User: The target is a diguanylate cyclase from Sphingomonas, possibly just one domain of it: MSLHFFSAAFRPEGEAERQRAVEALPPIAPDDPVLRELLEEVRRVLCTPIAMLTVTDGEIQRMVGALGVEPVVLPRAIAFCAHTIAAADGMMSVPDLRLDPRFSANPLVTGGPRARYYTGVVVRNGAFPVGALCGLDQRPHGPASFRQRAQMRRLAEAVAEHIGAVDSRD

The starting design is a 69-residue minibinder: PSSEQRFYRRILKDIEKEHDKLEAAWHYYHGKWDDEGDQEGKKIAKEILKEVEKLNVLYGEVEKLLAAA

The two are predicted to dock like this:
């Protein structure tokens, strides 16, 4: 059972504005080499086998870039990145998801994916959170260091800048 | 750097050292639970993460002071 939702981080009508910012995103090629390089850096910074750029699109989460995992669409209700988008400081780091009451009954944790470690940082289009840049592992990690946190924030800014530049590349 | 900037950088380094100690403690107590089923270890690991969050907040506050100096 899961009680996850994304309403806390926005103004009273904020989900509609956030969704319009999602719909305004340019298409991102699945094999975009700049994004691939940024995801490889996520894996190095967090020491995780999996790195993803996700977009929270209505009631689903899409993986617009992924290393170490096959892209899938997830319900927003079970997606960890939905909580990252809602986080006050735009970041969520969970050393072991089994120990977090938000996630201990989540099917990604209790079921076949056996997710344990998650660190994610919000990616914005303008002022609006559209998704997250994250790393994931089936093994627990310790609490993220301040260096890891700072590096992840810089990578998320680089991702946002790259996404904003995609239409102007010719 | 100014003397004020050096003061804040010293505080940031001290917070980083405390975080390192908490991370090591977390690994120890988490391991007692994850490897051996020690429920007190689970409880202590959770309490350590609460202390880590206080450090995350403090670190961010000091970073803002450093940036304004």

Where do they meet?

Expert: Every structure and outcome here is computed, and none is measured. Residues numbered up to 69 below are the binder's, and higher numbers are the target's.

Two binder helices cover a site made of target loops (Pro95, Asp96 and Pro140 through Ser145) and the helical residues Arg98, Leu99, Phe146 and Arg149. On the first helix, Ile15, Glu16 and His19 surround Phe146, and His19 hydrogen-bonds to the backbone of Ala144. Glu23 and Trp26 lie against Pro143, His30 hydrogen-bonds to Asp96, Trp33 covers Arg98 and Leu99, and Asp34 forms a salt bridge with Arg98. The second helix runs past Leu99, Pro95, Pro143, Arg149 and Phe146.

User: What happens with histidine in place of Glu23 and phenylalanine in place of Trp26?

Expert: The step brings a predicted gain, and this design becomes the incumbent, the best so far. His23 keeps the contact with Pro143 and adds Gly142. Phe26 holds on to Pro95, Gly142 and Pro143, trading His141 for Leu99. Compact rings may suit this proline-rich surface, though neither replacement can take the credit alone.

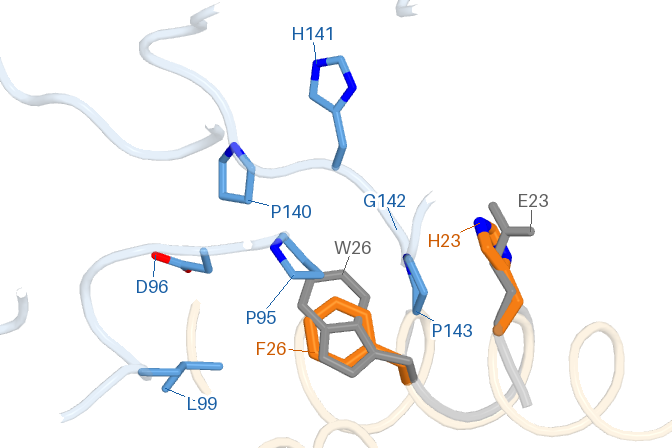
Histidine in place of Glu23 and phenylalanine in place of Trp26 near Pro95, Leu99, Gly142 and Pro143, with old side chains gray, new ones orange and target residues blue. These views use one predicted model apiece and draw its polar contacts as dashes; the text goes by what most predictions agree on, which may be fewer bonds.

User: And phenylalanine in place of Glu16, tryptophan in place of Phe26 and tyrosine in place of Asp34?

Expert: That is a large predicted loss, with no reliable binding pose. Glu16 lies against Phe146 in the incumbent, and Asp34 pairs with Arg98. Tyrosine cannot supply that charge, which may be part of the cost.

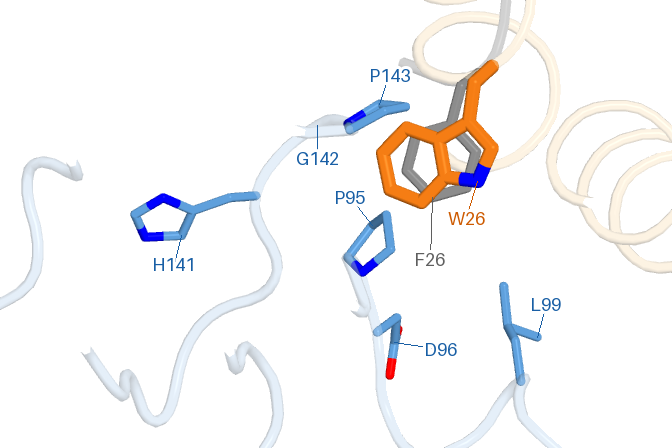
Tryptophan in place of Phe26, near Pro95, Leu99 and Pro143.

User: What about asparagine in place of Asp34, glutamate in place of Lys42 and leucine in place of Ala45?

Expert: A predicted loss follows. Asn34 no longer puts a negative charge beside Asp96, but the salt bridge to Arg98 becomes just a hydrogen bond. Leu45 reaches Leu99 better than alanine does, while Glu42 only grazes it and Lys46 loses touch. The new packing seems not to repay what is given up.

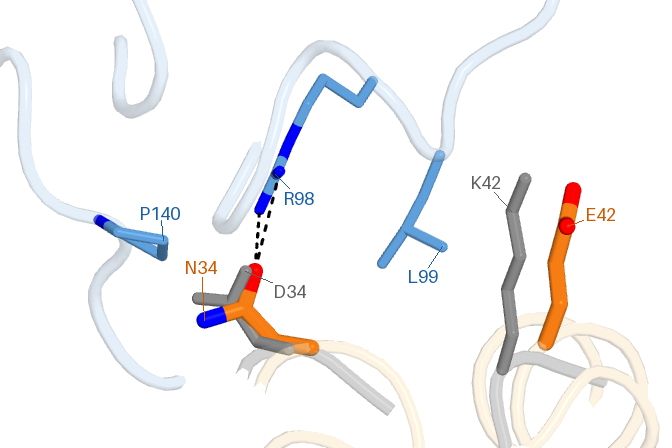
Asparagine in place of Asp34 and glutamate in place of Lys42, near Arg98 and Leu99.

User: Suppose we put tyrosine in place of Lys42, glutamate in place of Leu49 and glutamine in place of Tyr59.

Expert: The predicted loss is large, and the binder's placement becomes uncertain. The original residues rest on Leu99, Pro95 and Phe146, respectively. Setting polar groups against the last two plausibly spoils hydrophobic packing.

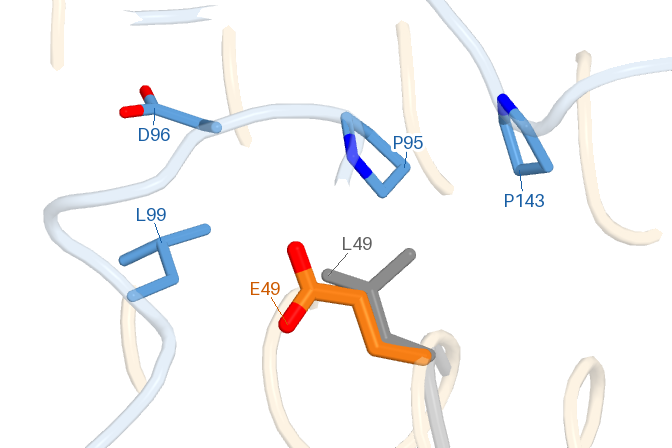
Glutamate in place of Leu49, laid onto the earlier design's pose near Pro95 and Pro143.

User: How about aspartate in place of Glu16 and isoleucine in place of Tyr59?

Expert: This step gives a large predicted loss and no trustworthy pose. Both original side chains touch Phe146, which a shorter acid and a branched, nonaromatic residue may cover poorly.

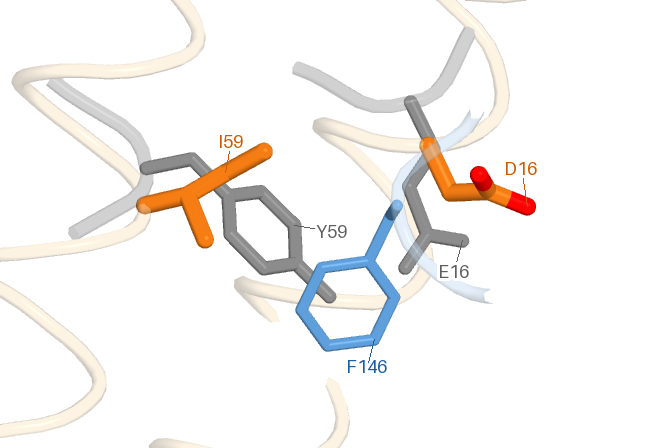
Aspartate in place of Glu16 and isoleucine in place of Tyr59, beside Phe146.

User: What comes of leucine in place of Ile15, phenylalanine in place of Tyr29 and phenylalanine in place of Tyr59?

Expert: They produce a predicted gain, and all three join the incumbent. Phe59 keeps a ring against Phe146, Leu15 touches it less than isoleucine does, and position 29 has no lasting target contact either way. Dropping a hydroxyl beside Phe146 might help, but the contacts show no clear cause.

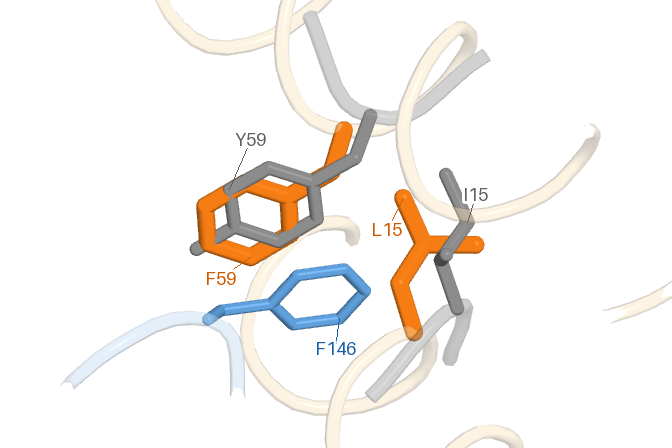
Leucine in place of Ile15 and phenylalanine in place of Tyr59, beside Phe146.

User: And arginine in place of Leu15, serine in place of Lys46 and asparagine in place of Leu49?

Expert: A large loss is predicted, with no dependable pose. In the incumbent, Leu15 brushes Phe146, Lys46 lies along Leu99, and Leu49 sits on Pro95 and Pro143. Small polar residues at 46 and 49 probably offer those partners too little hydrocarbon surface.

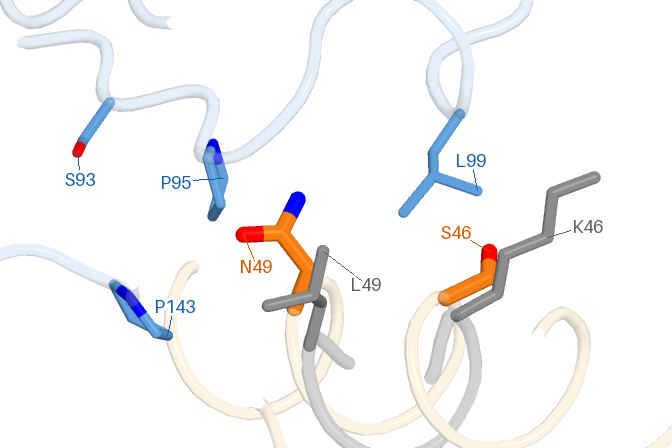
Serine in place of Lys46 and asparagine in place of Leu49, near Pro95, Leu99 and Pro143.

User: What about methionine in place of Leu55 and glutamine in place of Asn56?

Expert: Mild as they look, they bring a large predicted loss and leave the pose unresolved. Leu55 only skims Phe146, and Asn56 rests against Arg149. Longer side chains may fit badly here, although those contacts hardly explain so big an effect.

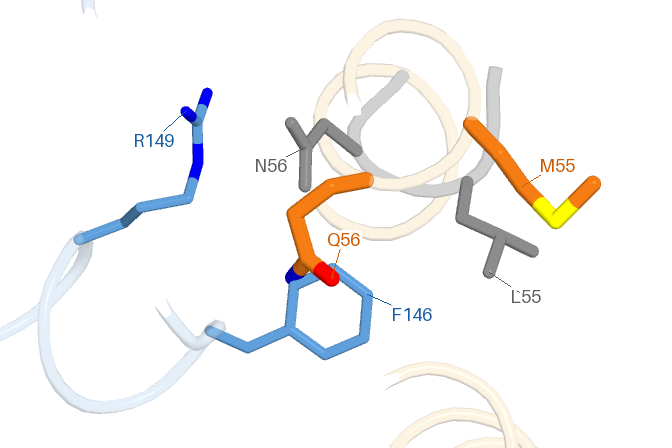
Methionine in place of Leu55 and glutamine in place of Asn56, laid onto the earlier design's pose near Phe146 and Arg149.

User: Take glutamate in place of Asp34, phenylalanine in place of Lys42 and tyrosine in place of Phe59.

Expert: The result is a large predicted loss that the contacts leave unexplained. Glu34 still pairs with Arg98 and sits near the like-charged Asp96, Phe42 meets Leu99, and Tyr59 meets Phe146. Keeping the same partners does not guarantee the same outcome.

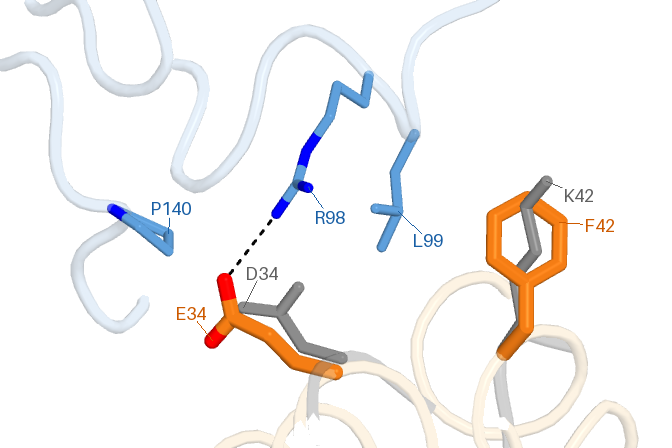
Glutamate in place of Asp34 and phenylalanine in place of Lys42, near Arg98 and Leu99.

User: How do tyrosine in place of Phe26 and leucine in place of His30 fare?

Expert: They suffer a large predicted loss, and no convincing pose emerges. Leucine cannot reproduce the hydrogen bond from His30 to Asp96, and tyrosine brings a hydroxyl to the largely nonpolar patch around Phe26. Either could contribute.

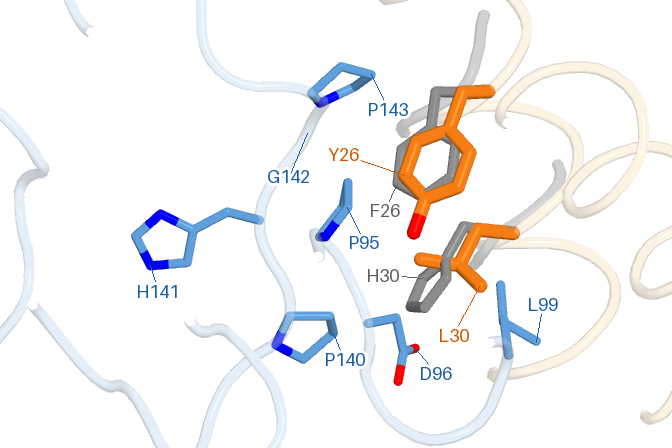
Tyrosine in place of Phe26 and leucine in place of His30, near Pro95, Asp96 and Pro140.

User: And tyrosine in place of Phe26, aspartate in place of Asn56 and tyrosine in place of Phe59?

Expert: Here there is a predicted loss. Asp56 adds a salt bridge to Arg149 and Tyr59 stays on Phe146, but Tyr26 lacks the Leu99 contact, and His30 stops packing against Asp96. Since a pose survives with Tyr26, Leu30 is the likelier cause of its disappearance in the previous step.

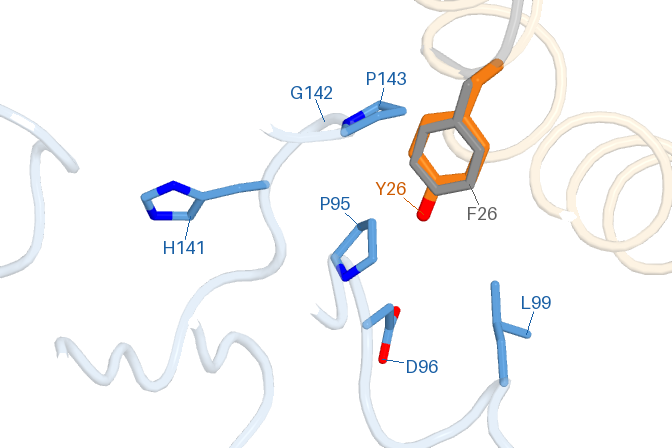
Tyrosine in place of Phe26, near Pro95, Asp96, Leu99 and Pro143.

User: What of leucine in place of Glu16, glycine in place of Asp34 and phenylalanine in place of Ala45?

Expert: The prediction is a large loss, without a credible pose. Glycine removes the partner of Arg98 and tends to loosen helices. The step also alters a contact with Phe146 and adds bulk where Ala45 has no steady partner, so the cause is uncertain.

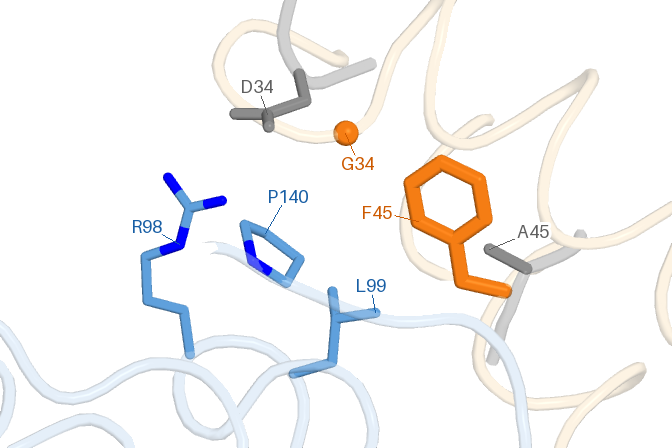
Glycine in place of Asp34 and phenylalanine in place of Ala45, laid onto the earlier design's pose near Arg98 and Leu99.

User: What about tyrosine in place of both His23 and Leu49?

Expert: The pair yields a predicted loss. Tyr23 touches Gly142 and Pro143, as histidine does. Tyr49 keeps Pro95 and gains a hydrogen bond to the backbone of Ser93, but leaves Pro143. The larger rings may fit the prolines less well.

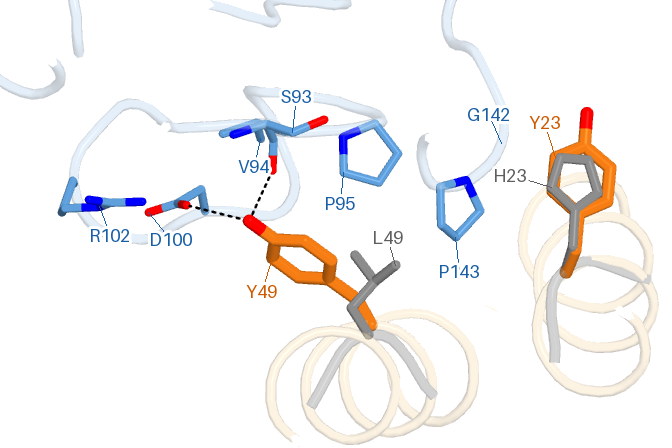
Tyrosine in place of His23 and Leu49, near Ser93, Pro95, Gly142 and Pro143.

User: And methionine in place of Pro1, lysine in place of Glu4 and glutamate in place of Ala67?

Expert: These give a large predicted gain and enter the incumbent. All three lie near the binder's ends, with no persistent target contact before or after, so the interface contacts do not explain it. An effect on the binder's own fold is conceivable.

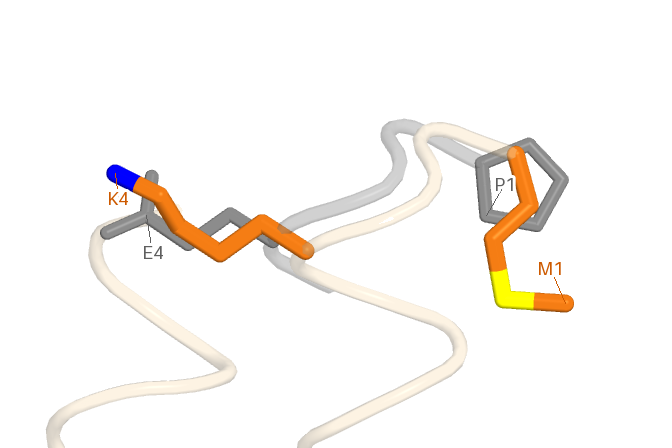
Methionine in place of Pro1 and lysine in place of Glu4, with no target residue close enough to draw.

User: What happens with valine in place of Leu15 and phenylalanine in place of Leu55?

Expert: A large predicted loss results, and the pose is in doubt. Both leucines only brush Phe146. They may matter more for holding the helices together, where valine favors helix less and phenylalanine needs more room.

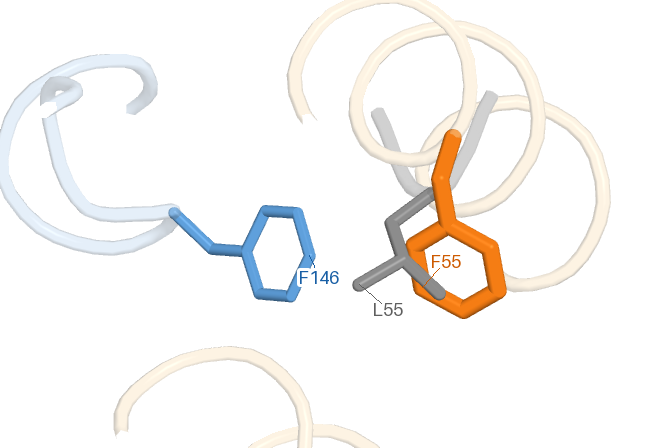
Phenylalanine in place of Leu55, laid onto the earlier design's pose beside Phe146.

User: And glutamate in place of His23, tryptophan in place of Phe26 and tyrosine in place of Phe59?

Expert: Restoring these starting residues causes a large predicted loss. Glu23 gives up Gly142, Trp26 swaps Leu99 for His141, and Tyr59 remains on Phe146. Elsewhere Leu49 picks up Pro143, but Lys46 leaves Leu99 and Glu53 comes near the like-charged Asp89. This supports the incumbent's three residues as a group.

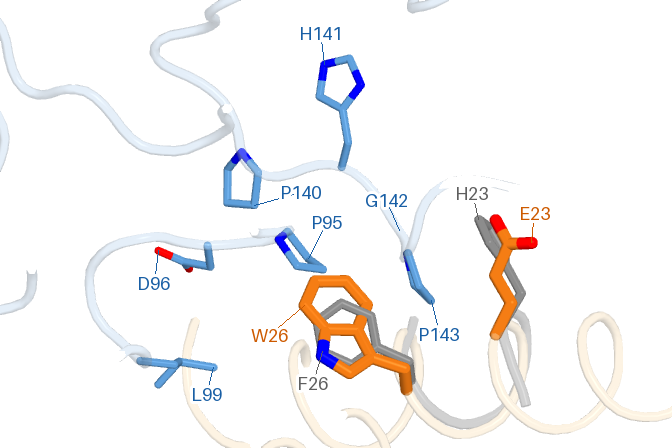
Glutamate in place of His23 and tryptophan in place of Phe26, near Leu99, His141, Gly142 and Pro143.

User: Which design is best overall?

Expert: The incumbent, carrying Met1, Lys4, Leu15, His23, Phe26, Phe29, Phe59 and Glu67, is a large predicted gain over the start, and its interface is modelled with confidence: MSSKQRFYRRILKDLEKEHDKLHAAFHYFHGKWDDEGDQEGKKIAKEILKEVEKLNVLFGEVEKLLEAA

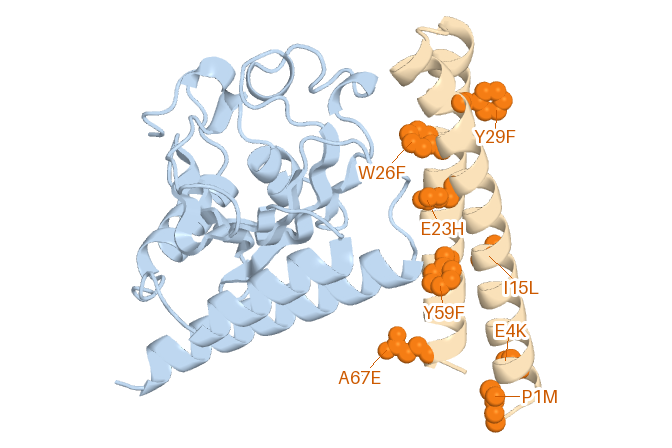
The final complex, with the target pale blue, the binder pale orange and side chains that differ from the start as orange spheres.

User: So what does this target want from a binder?

Expert: The predictions favor compact rings and hydrophobic side chains over its prolines: His23 on Gly142 and Pro143, Phe26 reaching across to Pro95 and Leu99, Leu49 on Pro95 and Val52 on Pro143. Leu99 also takes Trp33 and the long chains of Lys42 and Lys46. Phe146 is best served by Phe59 with Glu16 and His19, and Arg149 by Asn56. The favored polar anchors are His19 to the Ala144 backbone, His30 to Asp96 and Asp34 to Arg98.

They disfavor combinations that put polar residues at 49, enlarge the ring at 26, or replace Glu16, His30, Asp34, Leu55 or Phe59, and a new salt bridge or hydrogen bond is not enough to offset lost packing. They also favor Met1, Lys4 and Glu67 together, away from the site. Every step combines replacements, so each single-position preference remains an inference.